How does a small helical protein grip a surface made of strands and loops? The site on this target, a DUF306 domain-containing protein, mixes small polar residues and glycines with scattered hydrophobic and charged side chains. A binder must cover the greasy parts without stranding polar groups away from water.

Target sequence: MKKTFLLTALFMALLALSGCNDSSTLQETDLMHHRFVLTKVNGQDIPLDDQAELIFGENMTITGKMCNHFSGKVTLDNGSIKGSGIVMTKMLCNDDQLNQLDYIIENLITEGTKINLKNNQLTLKNNNNELIYQLKDLM

Starting binder, an 85-residue minibinder: SYLEVIRVLKKLRKKVKKVKEPEAKEIYGELSKAIEFVEEKYENNEGFSEEEKEYIQKVFIKAVSFLLERGFELDPEAKKLYLNN

This is the structural model for those sequences.
């Protein structure tokens, strides 16, 4: 009888722990229907006239551009996003930094990246790269 | 090549036709105009300007985003659209 009561009490305590951590967790609704403009790459400021952007649309579809235009579908899981593959136009731009940024964003989304939104700044970060975007009102 | 661009856009247009929504008709029309534009460039042996590349890119990405939002999978050869002159 005492062992059975202890197992029941432990089970109830485990259930109580599952509900506590939701207040600071990034949700899909925090991202969807928002436009973000790239401001920093690996600590380096990006000129505002480059118009590099990332948009979250319906069903966590992303659309954006650097040199090329891209689109994909992502899954948000515990502060990270990952896509199964990015659809992208392929051309060479005259700016080698833009060509490099196309490669960075494709790999970052495909491999999976930590994502945080704080003070209208979106941070995408993995072991190799950090991208900082500013939330920008659509139109 | 231009023929590859045309093939990719035609594949997207075929998938968009399966979607029974008013927006699908608009995107189908945009793809049709872009295909006709690329066909004319090919027939006339002309390259794309930067503005013309931007136009084709926007039509392509809009159609892709529309299909991905609705759970379509794209063929591997339709995942990259090469626009070098």
């Amino acid at each position: 009888m005492k062992k059975t009561f202890l197992l029941t009490a432990l089970f109830m305590a485990l259930l109580a722990l599952s509900g506590c951590n939701d207040s600071s967790t990034l949700q899909e609704t925090d991202l969807m229907h928002h436009r973000f403009v790239l401001t920093k790459v690996n600590g380096q400021d990006i000129p505002l006239d480059d118009q590099a952007e990332l948009i979250f649309g319906e069903n966590m579809t992303i659309t954006g551009k650097m040199c090329n235009h891209f689109s994909g579908k992502v899954t948000l899981d515990n502060g990270s996003i990952k896509g199964s593959g990015i659809v992208m136009t392929k051309m060479l731009c005259n700016d080698d930094q833009l060509n490099q940024l196309d490669y960075i964003i494709e790999n970052l989304i495909t491999e999976g990246t930590k994502i945080n939104l704080k003070n209208n700044q979106l941070t995408l970060k993995n072991n190799n790269n950090e991208l900082i975007y500013q939330l920008k009102d659509l139109m | 090549s231009y023929l590859e661009v045309i093939r990719v856009l035609k594949k997207l247009r075929k998938k968009v036709k399966k979607v029974k929504e008013p927006e699908a008709k608009e995107i189908y029309g945009e793809l049709s105009k872009a295909i006709e534009f690329v066909e004319e460039k090919y027939e006339n042996n002309e390259g794309f300007s930067e503005e013309e590349k931007e136009y084709i890119q926007k039509v392509f990405i809009k159609a892709v985003s529309f299909l991905l939002e609705r759970g379509f999978e794209l063929d591997p050869e339709a995942k990259k659209l090469y626009l070098n002159n």

The binder's third helix lies across the target's strand residues His69 to Gly72 and reaches Val87 and Thr89. The loop that follows runs alongside the target's Val87 to Leu92, making backbone hydrogen bonds. All structures and binding effects here are computed, not measured, and may be mistaken. Each step mutates the current lead, the best design so far.

## Step 1: L68E

The L68E variant is predicted to associate far less readily than the starting design, which remains the lead. In the binder's third helix, Leu68 rests against the target's Ser71 and Gly72. With glutamate, no reliable binding arrangement emerges. A likely reason is that a carboxylate pays heavily to shed water against this uncharged patch.

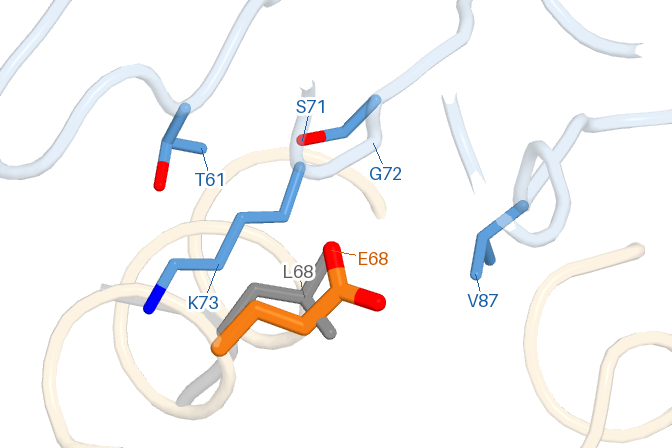
L68E laid onto the earlier pose near target Ser71, Gly72 and Val87, with the old side chain gray, the new one orange and target residues blue. Here and below, any dashes link polar atoms that lie close in one sampled model; the text goes by what most predictions agree on, which may be fewer bonds.

## Step 2: L68F

With L68F, binding is expected to increase, and this variant becomes the current lead. Phenylalanine keeps leucine's contacts with the target's Ser71 and Gly72 and extends to Lys73 and Val87. The binder's Phe72 and Glu73 also engage target Lys73, through a backbone hydrogen bond and a salt bridge, while its Leu74 draws back from target Val87. Glycine leaves a flat stretch of backbone exposed, which plausibly suits a ring.

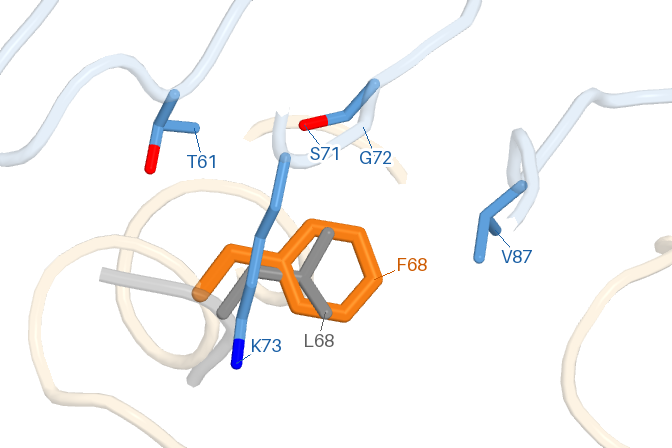
L68F beside target Ser71, Gly72, Lys73 and Val87.

## Step 3: F60Y

The modelled complex with F60Y is much weaker than the lead's, so the mutation is dropped. Phe60, in the binder's third helix, covers the target's Val87 and Thr89. The tyrosine variant sits differently, with Tyr60 against target Leu138. Perhaps the original site cannot accommodate the added hydroxyl.

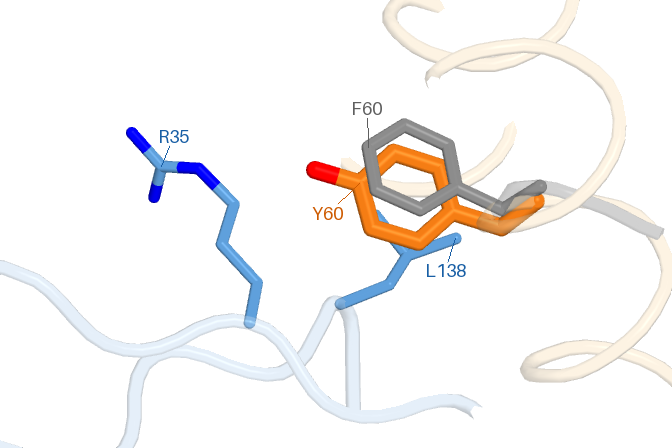
F60Y near target Arg35 and Leu138, with the old binder laid onto the new pose.

## Step 4: A78L

Next comes A78L, and the predicted outcome is a steep decline. Ala78, in the binder's loop, only grazes the target's Val87, and the leucine variant finds no dependable pose. The larger side chain may crowd the loop, though the contacts cannot establish this. Alanine stays.

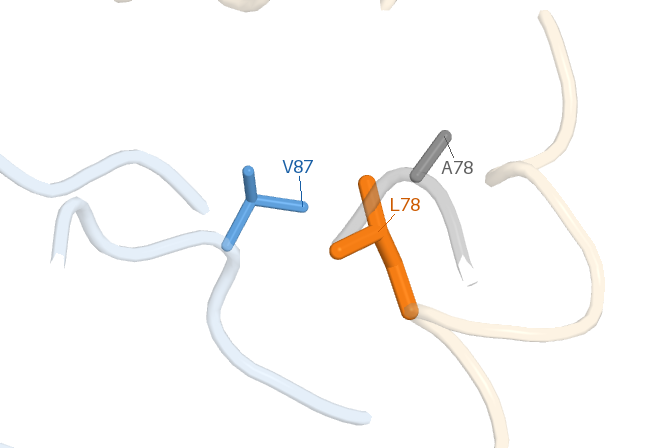
A78L laid onto the earlier pose beside target Val87.

## Step 5: Y82D

The Y82D mutant should bind more avidly, by prediction, and takes over as lead. Tyr82 in the binder's loop leans on the target's Lys90. Aspartate keeps that contact and adds a salt bridge. The binder's Lys80 also ceases to sit charge against charge with that lysine, although it loses its salt bridge to target Glu106, and binder Leu81 loses a backbone hydrogen bond to target Met88. Better charge matching around Lys90 probably outweighs these losses.

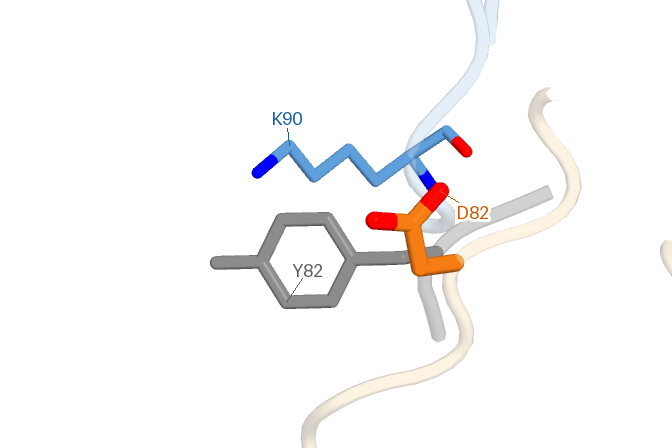
Y82D beside target Lys90.

## Step 6: Q57H

When you put Q57H into the binder, predicted affinity holds, and the lead is unchanged. Gln57 in the third helix hydrogen-bonds to the target's Thr89 and the backbone of His69. Histidine gives up both bonds but still touches target Thr89 and Met91. New contacts elsewhere, including binder Ile61 against target Val87, may compensate.

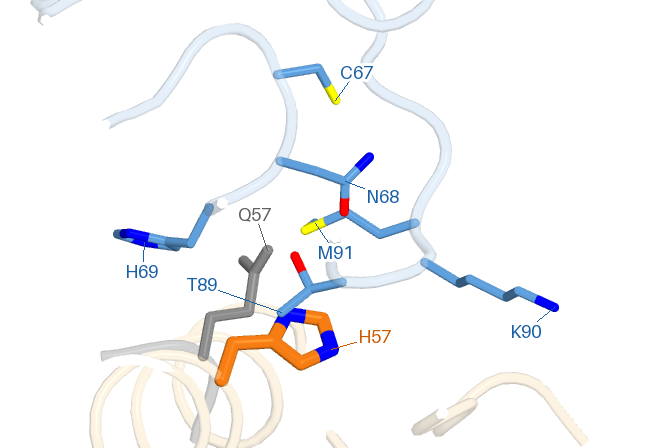
Q57H among target His69, Thr89 and Met91.

## Step 7: F60V

The F60V variant is computed to associate far less readily than the lead and is discarded. Valine makes no lasting contact with the target, whereas phenylalanine reaches its Val87 and Thr89. The binder's Ile61 and Leu83 pick up contacts with those residues, without rescuing the result. Lost coverage could contribute, as could the poor fit of a beta-branched residue in a helix.

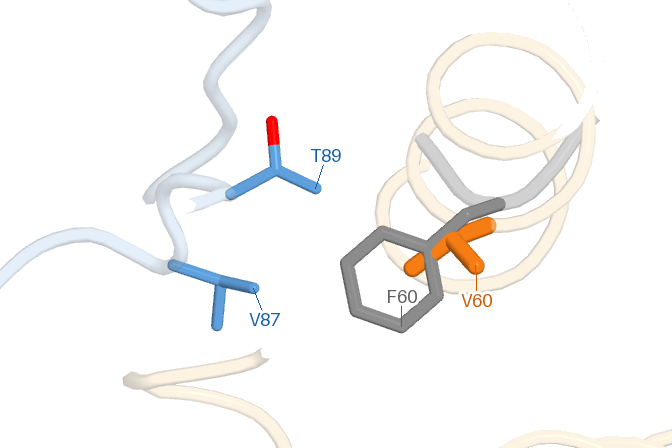
F60V beside target Val87 and Thr89.

## Step 8: L74Y

With L74Y, binding is expected to stay about level, so leucine is kept. Leu74, in the binder's loop, only brushes the target's Val87, while tyrosine settles against it. An added contact does not necessarily make a better design.

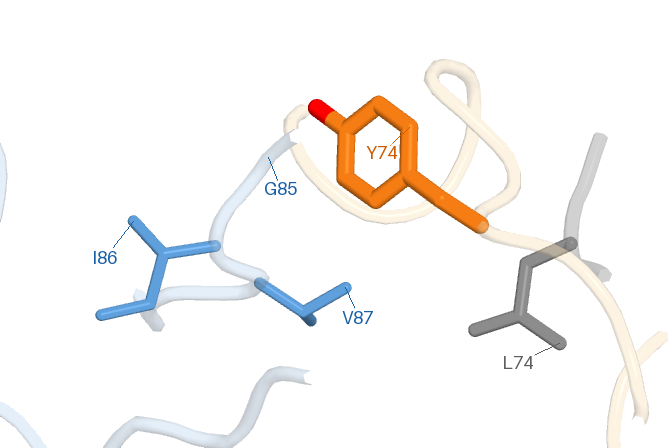
L74Y near target Gly85, Ile86 and Val87, with the old binder laid onto the new pose.

## Step 9: E69S

The modelled E69S complex is about as tight as the lead's and does not replace it. Glu69, in the binder's third helix, touches the target's Glu58 and Thr61 and hydrogen-bonds to the backbone of Glu58. Serine loses that bond but still touches Glu58, with backbone hydrogen bonds to target Asn59 and Thr61. Main-chain bonding may matter more here than the side chain.

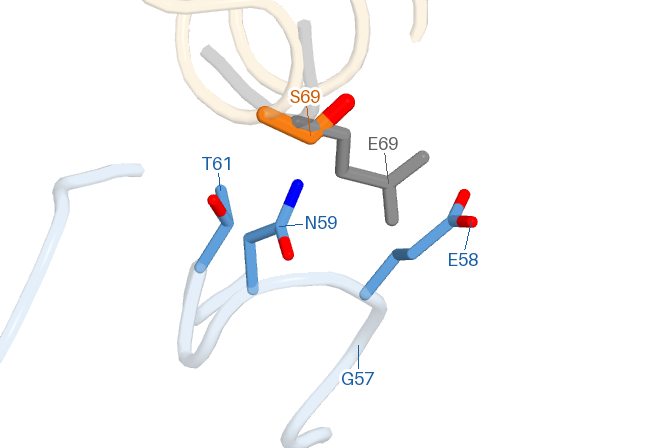
E69S beside target Glu58, Asn59 and Thr61.

## Step 10: K79F

The mutation K79F brings a predicted improvement and gives a new lead. Lys79, in the binder's loop, lies against the target's Val87, yet phenylalanine hardly reaches it. Instead, the binder's Pro76 gains contacts with target Gly85 and Ile86, while its Lys58 leaves target His69. The benefit therefore seems indirect, perhaps a repositioning of the loop.

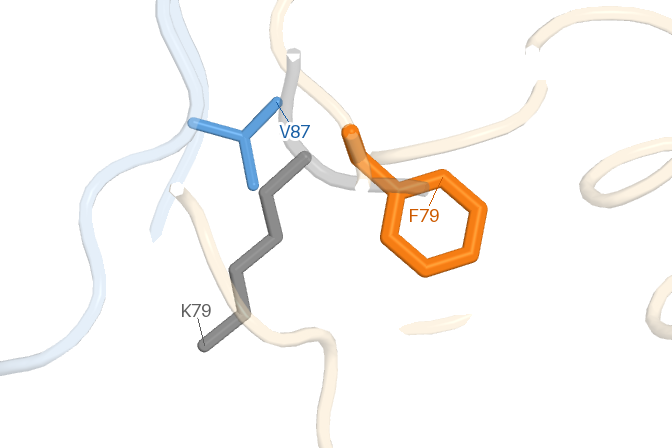
K79F beside target Val87.

## Step 11: V64T

The V64T mutant is predicted to bind less avidly, so valine remains. Val64, in the binder's third helix, meets the target's Val87. Threonine keeps this contact and adds a hydrogen bond to target Ser71, which binder Ile61 no longer touches. The two side chains have nearly the same shape, so the new bond probably fails to repay the cost of taking a hydroxyl out of water.

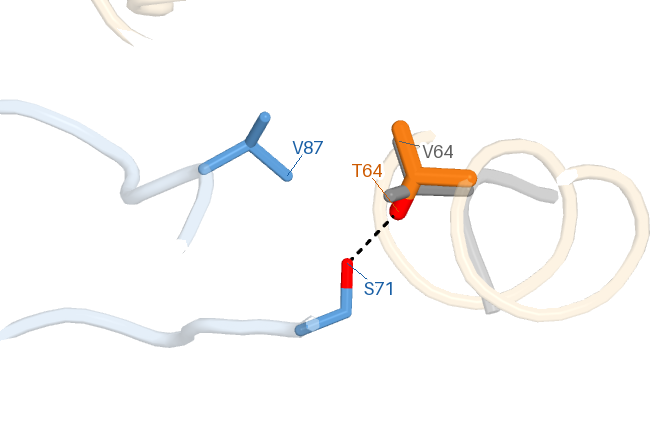
V64T beside target Ser71 and Val87.

## Step 12: E69Q

Put E69Q into the binder and computed affinity holds, leaving the lead in place. Like glutamate, glutamine touches the target's Glu58 and Thr61 and makes backbone hydrogen bonds with Asn59 and Thr61. Together with the serine variant, this suggests that charge matters little here, despite the acidic neighbour.

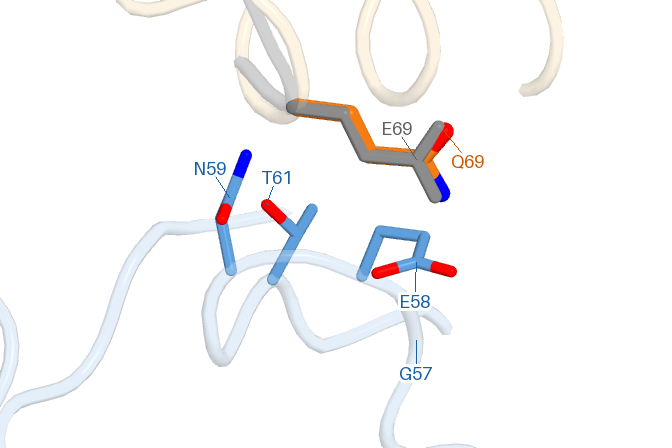
E69Q beside target Glu58, Asn59 and Thr61.

## Step 13: F60A

The F60A variant is predicted to associate about as readily as the lead, which keeps phenylalanine. Alanine loses the contacts with target Val87 and Thr89, while binder Ile61 gains one with Thr89. Valine also lost those contacts and fared far worse, so missing coverage alone cannot explain its result. Alanine's greater comfort in a helix may matter, but the lead has also acquired K79F since then, and the contacts do not settle the question.

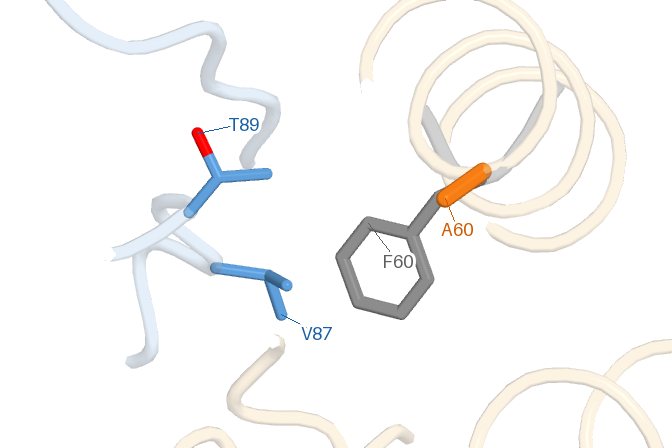
F60A beside target Val87 and Thr89.

## Step 14: N84I

With N84I, binding is expected to remain much the same, and asparagine stays. Asn84, near the binder's C-terminus, touches the target's Met91 and hydrogen-bonds to the backbone of Leu92. Isoleucine gives up the bond and lies against target Lys90 and Met91, apparently an even trade.

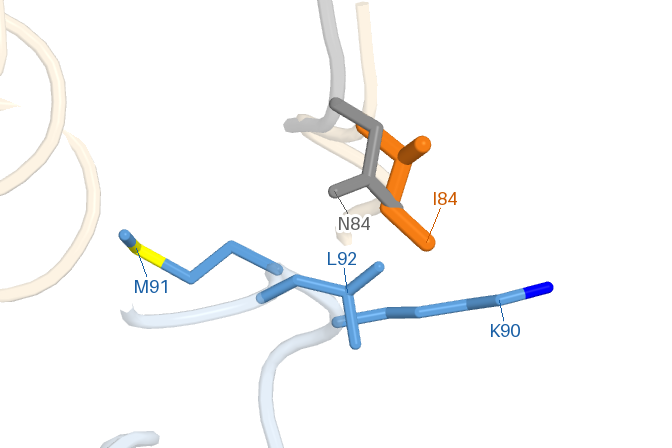
N84I beside target Lys90, Met91 and Leu92.

## Step 15: F68L

The modelled F68L complex is about as tight as the lead's, so phenylalanine is retained. Leucine lets go of the target's Val87 but keeps Thr61, Ser71, Gly72 and Lys73, a wider footprint than it had at the start. The ring's earlier advantage thus seems to depend on context, and may fade once Y82D and K79F are present.

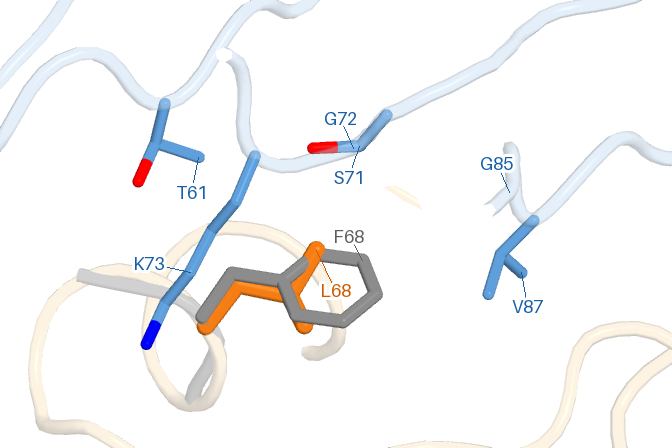
F68L among target Thr61, Ser71, Gly72, Lys73 and Val87.

## Step 16: I61V

The mutation I61V produces no clear change in predicted binding and is not carried forward. Ile61, in the binder's third helix, sits on the target's His69, Phe70 and Ser71. Valine keeps these contacts and also touches target Thr63, so the smaller hydrophobic side chain appears sufficient.

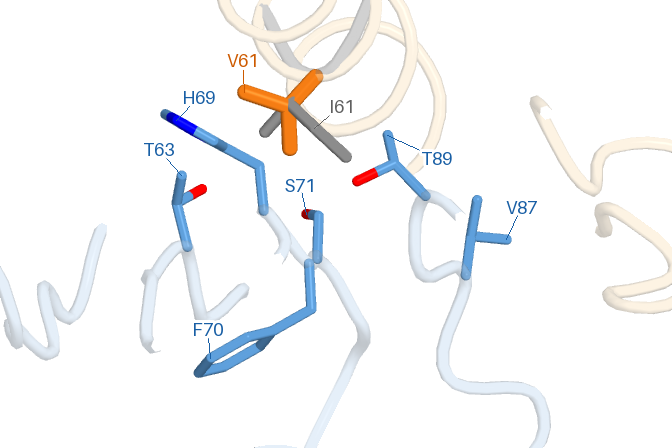
I61V beside target Thr63, His69, Phe70 and Ser71.

## What the target wants from a binder

The best design combines L68F, Y82D and K79F. It is predicted to bind far better than the starting design, with a confidently modelled interface.

Final sequence: SYLEVIRVLKKLRKKVKKVKEPEAKEIYGELSKAIEFVEEKYENNEGFSEEEKEYIQKVFIKAVSFLFERGFELDPEAFKLDLNN

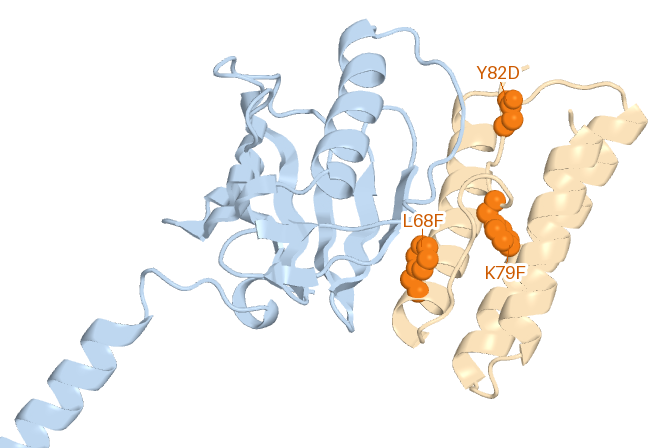
The whole final complex, with the target pale blue, the binder pale orange and the side chains that differ from the start as orange spheres.

The predictions favor a nonpolar helix face over the target's His69 to Gly72 and Val87. On the binder, that means isoleucine or valine at 61, valine at 64, and phenylalanine at 68, where leucine does about as well in the final context. Position 60 accepts phenylalanine or alanine.

Along the binder's loop, they favor aspartate at 82 to pair with the target's Lys90, which binder Leu81 and Leu83 also hold through backbone hydrogen bonds. They favor phenylalanine over lysine at 79, possibly because it lets binder Pro76 reach the target's Gly85 and Ile86. Binder positions 57, 69, 74 and 84 tolerate the alternatives tried, without a predicted gain.

The substitutions to avoid, according to the predictions, are glutamate at 68, threonine at 64, tyrosine or valine at 60, and leucine in place of the small alanine at 78.